The target was a bacterial SCP orthologue domain-containing protein from Rothia.

Target sequence: MSVRRRVSEADGAAAFAQVRQVFDTVLSGEKPLISAENRDDIEQSFARLPRSARATAVRYALEELATLAPGNSVEVRVPPYGVTQCIAGPRHTRGTPPSVVETNGFIWCALAAGALTWDDASASGLLTASGERSNLSRYFPLF

Starting minibinder sequence: MNFAAMSDEELRAFFEKAGEEIYERTRKLEKEGALIRLREDFQELVAEIGGSIRAYIALRLAYKKYRRRLQKEKEAQ

Predicted structure:
């Protein structure tokens, strides 16, 4: 029997708490956001987390989005950690570009934590979002 | 509130009580809006836990409980 592997809530929450600790250590105050000034330092701190913690946190956030907005019309890619589909609506049809969101694990976790807004990430080229329904800003922060 | 002094059981009970209150007010909304509002209301609690990892885990467990309940209720409508 094939069982789909999912991040348990306890494992996901524990992994994401480590991510949040990284952001909180560098960001301070009531609503700190990642900026061009601090991004490289925070990214280096994120990269020092164990790969398993980073992967678990990314997948936990992908699963949360898919739960909040179930569907197959948009694909969200966060290589090398994972991919999910979300958003109700027509599936990609032959002859049209797929609806795709792509970013890296650091930016994905920052969006999920609310340390970076969707609009800023998109405007700064930190994520790419193409195709219909690919603006996912209303679902962030996830946590 | 001093979350560091609370046991895991006390943390769980605290966030389940808060979660019940959030669930009762959000369940009145349409399905997708209700789920988004449930998430937003739990996120407001994150600001209150002061960086406590144990409190954050307890909050997430309570959130998942009430998210599942809300999804199940909305699917039955």
């Amino acid at each position: 029997m094939s069982v789909r592997r999912r991040v348990s809530e306890a494992d996901g929450a524990a992994a994401f708490a480590q991510v949040r600790q990284v952001f909180d250590t560098v960001l301070s105050g009531e609503k700190p956001l990642i900026s061009a000034e601090n991004r490289d330092d925070i990214e280096q701190s994120f990269a020092r987390l164990p790969r398993s913690a980073r992967a678990t946190a990314v997948r936990y956030a992908l699963e949360e989005l898919a739960t909040l907005a179930p569907g197959n019309s948009v694909e969200v890619r966060v290589p090398p950690y994972g991919v999910t589909q979300c958003i109700a609506g027509p599936r990609h049809t032959r002859g049209t570009p797929p609806s795709v969101v792509e970013t890296n694990g650091f930016i994905w976790c920052a969006l999920a934590a609310g340390a970076l807004t969707w609009d800023d990430a998109s405007a700064s080229g930190l994520l790419t979002a193409s195709g219909e329904r690919s603006n996912l800003s209303r679902y962030f922060p996830l946590f | 509130m001093n979350f560091a002094a609370m046991s895991d059981e006390e943390l769980r009970a605290f966030f389940e009580k808060a979660g019940e209150e959030i669930y009762e007010r959000t369940r009145k909304l349409e399905k997708e809006g209700a789920l988004i509002r449930l998430r937003e209301d739990f996120q407001e609690l994150v600001a209150e836990i002061g960086g406590s990892i144990r409190a954050y885990i307890a909050l997430r467990l309570a959130y998942k409980k009430y998210r599942r309940r809300l999804q199940k209720e909305k699917e039955a409508q």

All structures and effects on binding described here were computed predictions, plausible estimates at best, and none was measured.

The first round introduced R60M in the binder's third helix, where Arg60 had formed salt bridges with the target's Glu9 and Glu64, hydrogen-bonded to its Tyr60 and rested against its Ala13 and Phe143. Computed binding went up, and the variant became the best design so far. The methionine lay against target Ala13, Phe16 and Phe143, while the binder shifted and its Arg39 lost hydrogen bonds to the target backbone. A flexible, nonpolar side chain probably suited this hydrophobic patch well enough to outweigh the lost polar contacts.

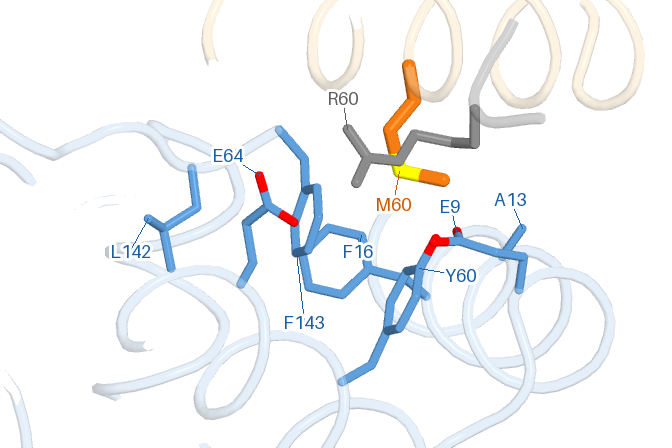
R60M beside target Glu9, Ala13, Phe16, Tyr60, Glu64 and Phe143, with the old side chain in gray, the new one in orange and target residues in blue. The close-ups each come from a single predicted structure, whose polar contacts are dashed; the discussion ignores those that don't recur across predictions.

Round 2 combined Q43L, I57V and R68E. Binder Gln43, in the second helix, had no stable partner at this stage. In the third helix, Ile57 touched target Ala13 and Ala17, and Arg68 paired with target Glu9 and Glu64 while lying against Thr67 and Leu68. The variant was inferior by the score and was dropped. In a shifted pose, the leucine reached target Pro141 and Phe143, the valine met Ala13 and Ala14, and the new glutamate sat near Glu9. Repulsion between the two acids may have contributed, although this round could not separate the mutations.

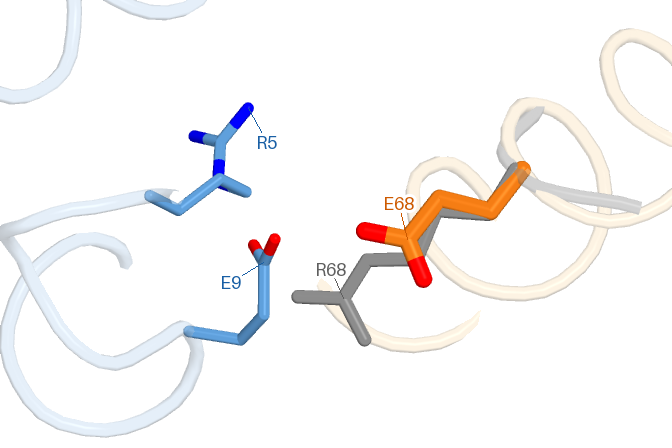
R68E near target Arg5 and Glu9, with the old binder superimposed on the new pose.

Round 3 paired Q43Y, at the same unengaged glutamine, with R67I. Binder Arg67 had leaned on target Leu68 and Tyr139 and hydrogen-bonded to the backbone of Tyr139 and Pro141. The pair was expected to hurt binding severely and was discarded. No reliable placement of the binder emerged, so the cause remained open: isoleucine could not supply the arginine's hydrogen bonds, but the bulky tyrosine might also have interfered.

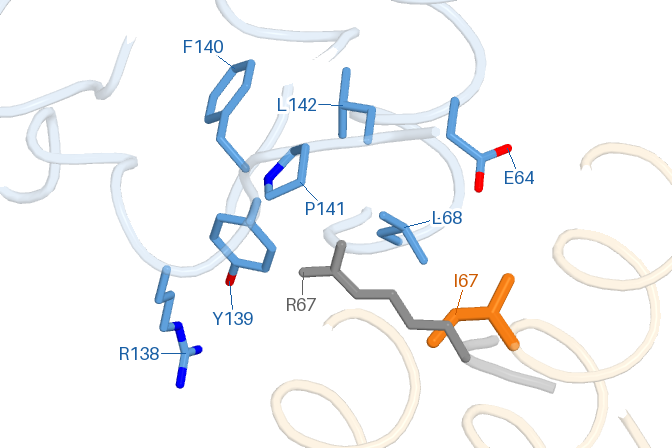
R67I with target Glu64, Leu68 and the stretch from Arg138 to Leu142.

In round 4, Q71K replaced a third-helix glutamine that had hydrogen-bonded to the backbone of target Leu68. Computed binding went down, so Gln71 stayed. The lysine touched target Thr67 instead, and binder Arg67 traded its backbone hydrogen bonds for a salt bridge with target Glu64. The new contacts apparently did not make up for the lost hold on the target backbone.

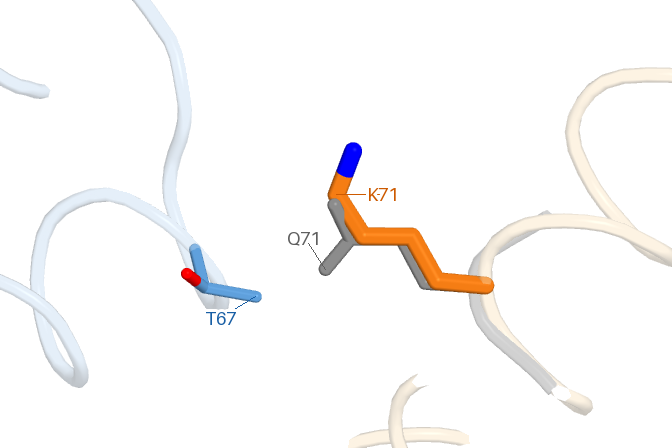
Q71K beside target Thr67, with the old binder superimposed on the new pose.

Round 5 tested I53N, early in the third helix, where the isoleucine had rested against target Gln21. This design was superior by the score and was carried forward. The asparagine kept that contact and added a hydrogen bond to the same residue, suggesting that an amide was a better partner for the polar glutamine than a hydrocarbon had been.

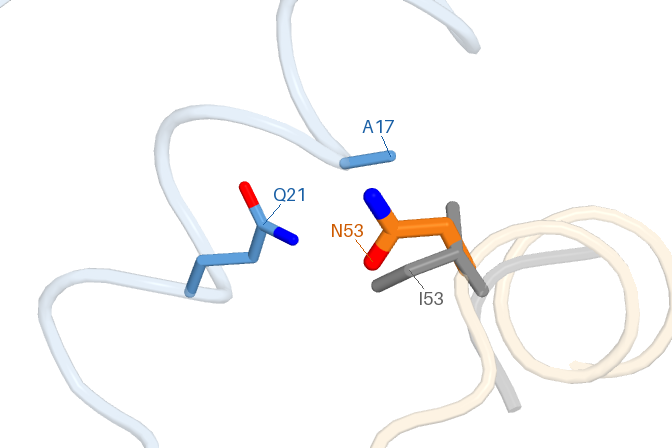
I53N with target Ala17 and Gln21.

E32D, Y63K and K64H came together in round 6. Binder Glu32, in the second helix, had no lasting target contact, and binder Tyr63 lay against target Leu142 and Phe143. Binder Lys64 formed salt bridges with target Glu9 and Glu64, hydrogen-bonded to Tyr60 and touched Phe143. The combination was expected to help, and all three mutations entered the best design so far.

The binder settled into a new pose, its Asp32 still unengaged. Its Lys63 paired with target Glu64 and bonded to the Leu142 backbone, while its His64 lay against target Glu9 and Tyr60, keeping the hydrogen bond to the latter. Binder Arg39 and Gln43 also gained bonds to the target backbone. Moving the positive charge along the helix may have improved the fit, but no single mutation could be credited.

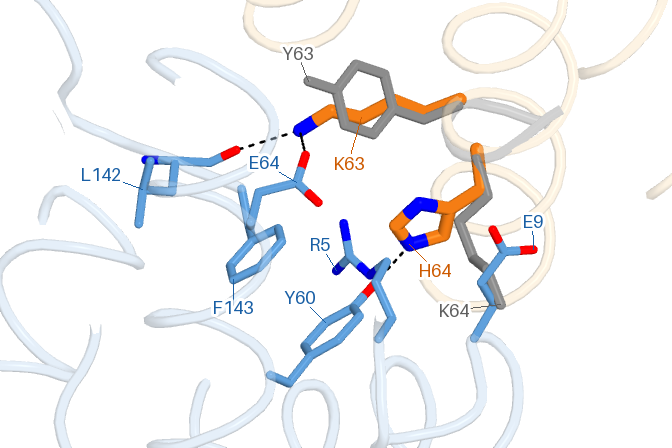
K64H and Y63K among target Glu9, Tyr60, Glu64, Leu142 and Phe143, with the old binder superimposed on the new pose.

Round 7 placed G50R in the loop between the binder's second and third helices, where the glycine backbone had hydrogen-bonded to target Arg20. Computed binding was essentially unchanged, and the variant was not adopted. The arginine bonded to the backbone of target Leu27 and touched Ser28, but it also brought a positive charge close to Arg20. These effects may have roughly cancelled.

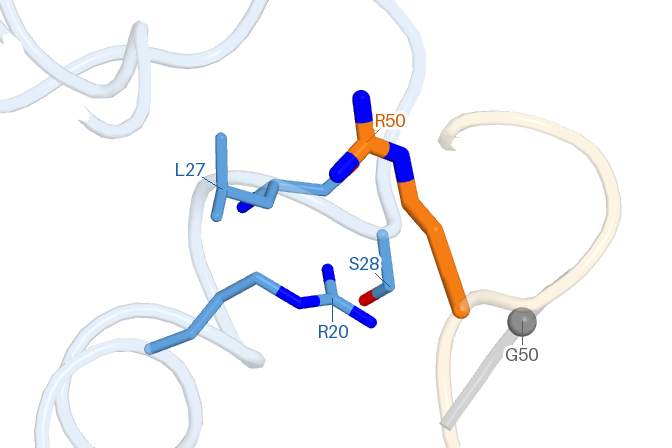
G50R with target Arg20, Leu27 and Ser28.

In round 8, K63R altered the binder lysine that paired with target Glu64 and bonded to the Leu142 backbone. By the score the result was inferior, and lysine was retained. Arginine preserved both interactions and also touched target Phe143, while binder Arg67 switched its salt bridge from target Glu9 to Glu64. These contacts did not clearly explain the decline.

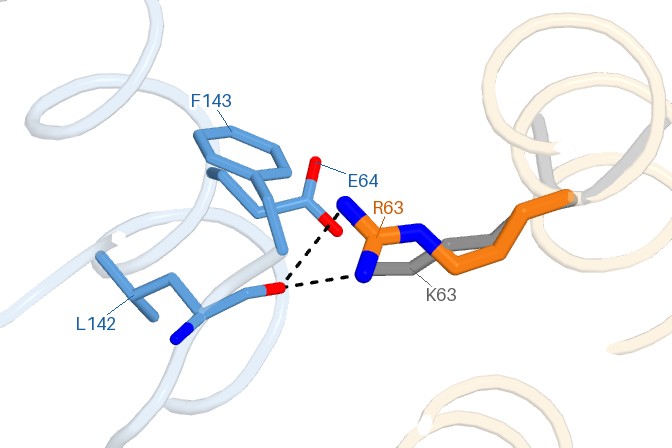
K63R with target Glu64, Leu142 and Phe143.

Round 9 introduced L61Y at a third-helix leucine that lay against target Glu9. The mutation was expected to hurt and was left behind. The tyrosine reached target Ala10 and Ala13, but binder Ile57 lost contact with target Ala13 and Ala14, and binder Asn53 lost its hydrogen bond to target Gln21. The larger ring probably crowded its neighbours away from the target helix.

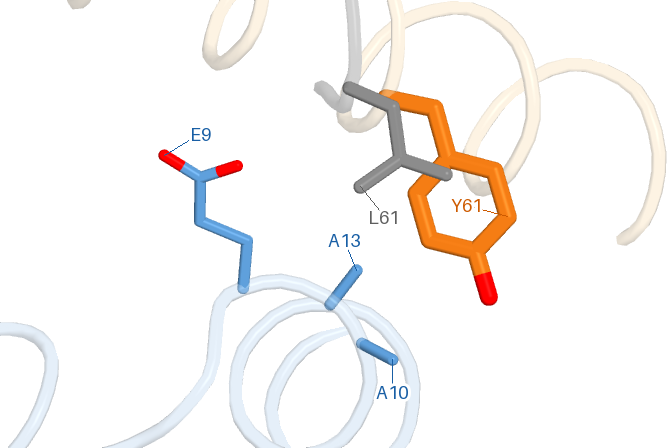
L61Y with target Glu9, Ala10 and Ala13.

R39G followed in round 10. From the binder's second helix, Arg39 had hydrogen-bonded to the backbone of target Arg138 and Pro141 and lain along Tyr139 and Leu142. Computed binding went down sharply, and the arginine was kept. Glycine made no stable contact with the target, and the binder moved. Losing the hold on the target's C-terminal segment was the likely cause, perhaps compounded by glycine's tendency to destabilize helices.

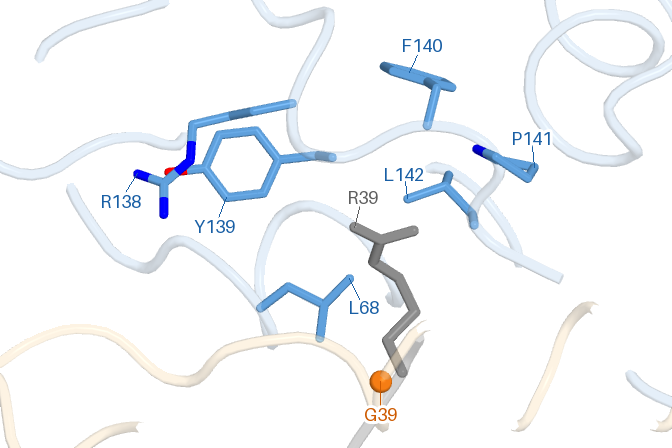
R39G with target Leu68 and the stretch from Arg138 to Leu142.

Round 11 examined I57N, at a binder isoleucine that covered target Ala13, Ala14 and Ala17. The variant was far inferior by the score and was rejected. Its position on the target could not be predicted with confidence. Alanine side chains offer an amide no hydrogen-bonding partner, which may explain why the same exchange that helped opposite target Gln21 was so costly here.

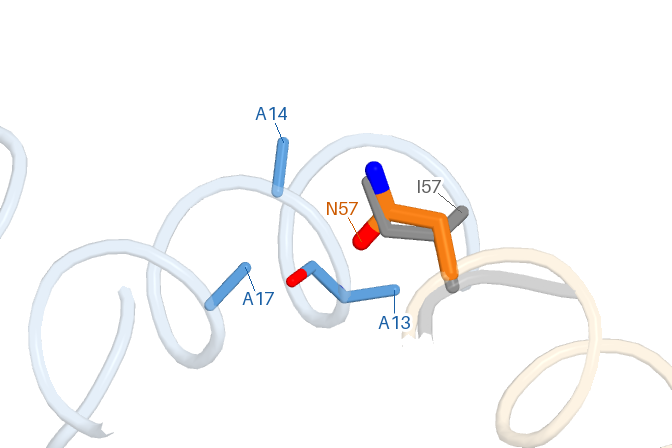
I57N with target Ala13, Ala14 and Ala17.

Round 12 joined R39E and Q43I. Binder Arg39 still held the backbone of target Arg138 and Pro141, while binder Gln43 touched target Pro141 and Phe143 and bonded to the latter's backbone. Together the mutations were expected to hurt greatly, and neither was kept. The prediction gave no dependable arrangement of the complex. Glutamate cannot donate hydrogen bonds to backbone carbonyls as arginine does, which offered a plausible reason, although a cost from the β-branched isoleucine could not be excluded.

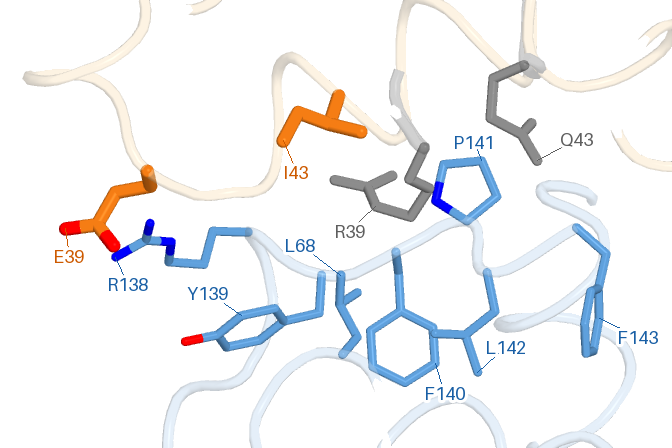
R39E and Q43I near target Leu68 and Arg138 to Phe143, with the variant superimposed on the earlier design's pose.

In round 13, Q43L was tested alone, replacing the same glutamine beside target Pro141 and Phe143. Computed binding went up, making this the best design so far. Leucine touched both residues, though it could not form the backbone hydrogen bond. Nonpolar contact with the proline and phenylalanine rings seemed to be worth more than that bond. The result also suggested that the decline in round 2 had come from the accompanying mutations or the different background.

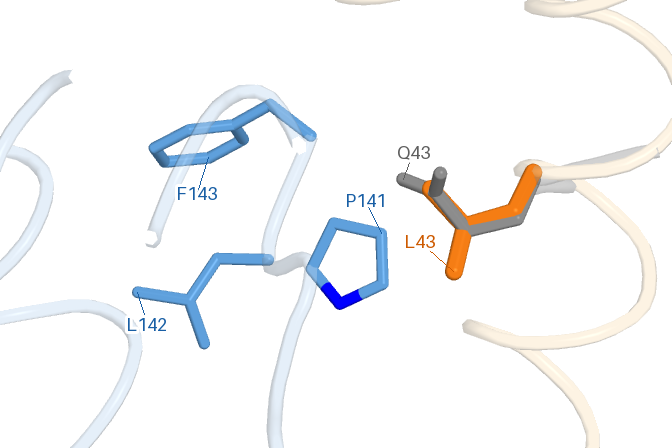
Q43L with target Pro141, Leu142 and Phe143.

Round 14 tried R68E on its own, at a binder arginine that by then only grazed target Glu9. The design was markedly inferior by the score, so Arg68 remained. The glutamate placed a negative charge near target Glu9, and farther along the helix binder Asn53 lost its contact and hydrogen bond with target Gln21. Repulsion probably unsettled the helix, implying that charge could matter even where direct contact was minimal.

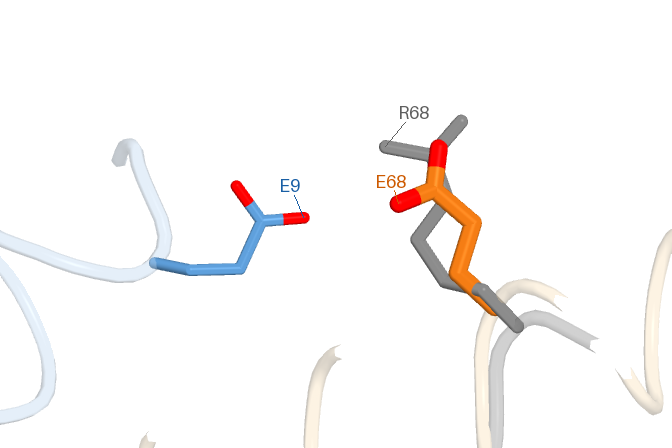
R68E beside target Glu9.

In round 15, L43A changed the binder leucine lying against target Pro141 and Phe143. Computed binding went down, and leucine was retained. Alanine made no lasting contact with the target, although binder Val46 now touched target Phe143. Being nonpolar was apparently not enough at this position, where the side chain also needed the length to reach the rings.

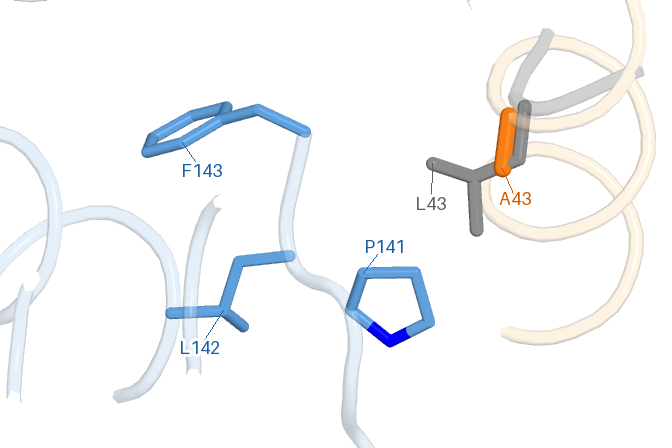
L43A with target Pro141, Leu142 and Phe143.

Round 16 combined L35F, R39W and G51E. Binder Leu35, in the second helix, had brushed target Thr67 and Leu68, and Gly51, in the binder's loop, had only marginal contact with target Gln21 and Asp24. Binder Arg39 lay against target Leu68 and Tyr139 and bonded to the backbone of Arg138 and Pro141. The set was expected to hurt substantially and was not carried forward. The binder's placement became uncertain. Removing Arg39 was a reasonable suspect given round 10, but the added bulk at position 35 or an acid near target Asp24 could also have contributed.

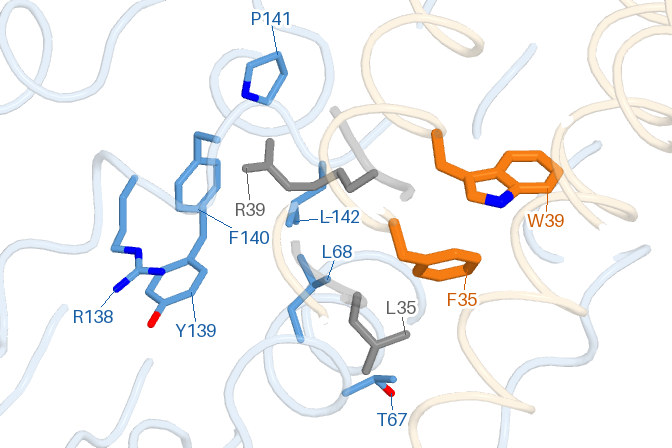
R39W and L35F near target Thr67, Leu68 and Arg138 to Leu142, with the variant superimposed on the earlier design's pose.

Round 17 paired G50R with Y56F. The backbone of binder Gly50 had bonded to target Arg20, and Tyr56, in the binder's third helix, had rested on target Phe16, Ala17 and Arg20. The variant was superior by the score, and both mutations were kept. The phenylalanine preserved the tyrosine's contacts and added target Ala13 and Phe143, while the arginine touched target Leu27 and sat near the like-charged Arg20.

Elsewhere, binder Val46 gained a backbone hydrogen bond to target Arg20 and contact with Phe143, whereas binder Arg39, Leu43 and Asn53 gave up some contact. Because G50R alone had made little difference in an earlier design, Y56F was the likelier source of the gain, perhaps because a ring without a hydroxyl settled more readily into the hydrophobic patch.

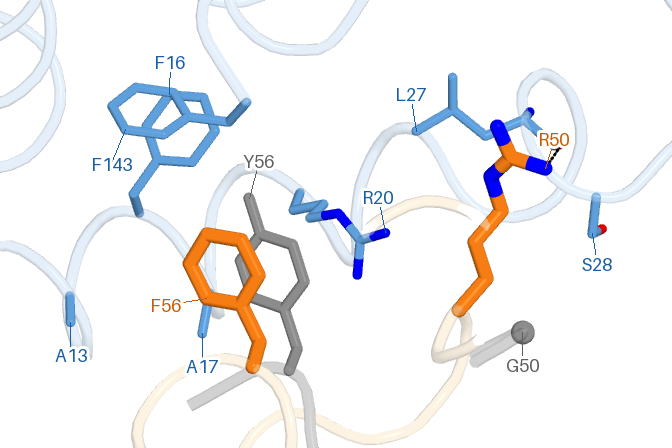
Y56F and G50R with target Ala13, Phe16, Ala17, Arg20, Leu27 and Phe143.

In round 18, F56D replaced the binder ring that contacted target Ala13, Phe16, Ala17, Arg20 and Phe143. Computed binding went down steeply, and the phenylalanine stayed. No trustworthy model of the complex was obtained. A short, charged aspartate presumably could neither fill the ring's space nor shed its water cheaply against such a nonpolar surface.

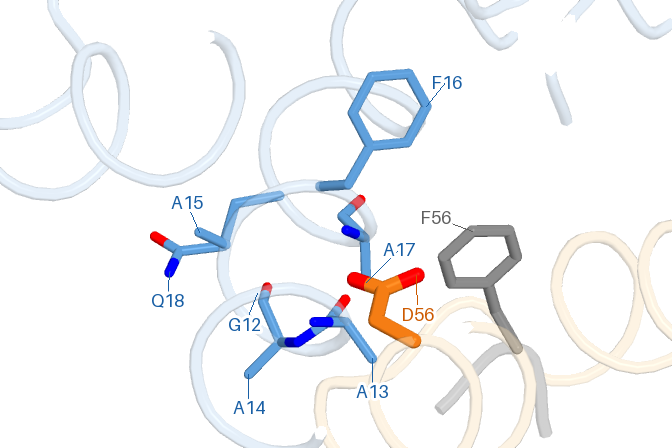
F56D beside target Gly12 to Gln18, with the variant superimposed on the earlier design's pose.

The best design overall was the one from round 17. It carried E32D, Q43L, G50R, I53N, Y56F, R60M, Y63K and K64H, had a confidently predicted interface, and was far superior to the starting design by the score.

Final sequence: MNFAAMSDEELRAFFEKAGEEIYERTRKLEKDGALIRLREDFLELVAEIRGSNRAFIALMLAKHKYRRRLQKEKEAQ

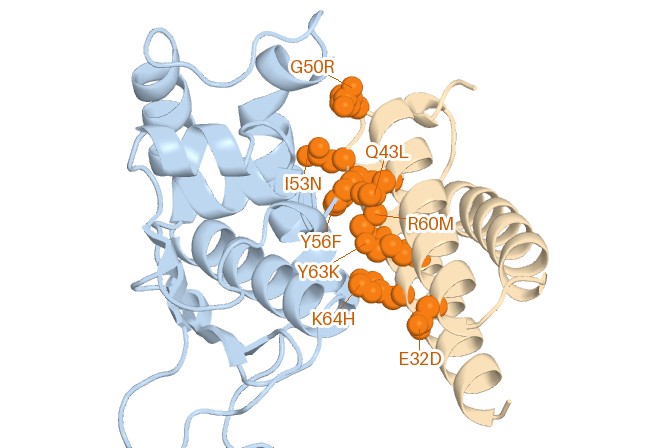
The whole final complex, with the target in pale blue, the binder in pale orange and the side chains that differ from the start as orange spheres.

Taken together, the predictions favored a binder with a nonpolar centre covering target Ala13, Ala14, Phe16, Ala17 and Phe143. On the binder, this meant phenylalanine at 56, isoleucine at 57, methionine at 60 and, at 43, a leucine long enough to reach the target's terminal ring. Around that centre they favored matched polar partners: binder Arg39 for the target's C-terminal backbone, binder Asn53 for target Gln21, and binder Arg68 near the acidic target Glu9. Binder Lys63 and Arg67 paired with target Glu64, and binder His64 bonded to target Tyr60, although positions 64 and 67 were only changed in combinations. The binder's Asp32 and Arg50 were carried along without evidence of a benefit of their own.

The predictions disfavored a charged or amide side chain in the nonpolar centre, as in F56D and I57N, an acid facing target Glu9, and every variant that lacked binder Arg39. Smaller penalties came from shortening binder Leu43, enlarging Leu61 to tyrosine, exchanging Lys63 for arginine or replacing Gln71 with lysine.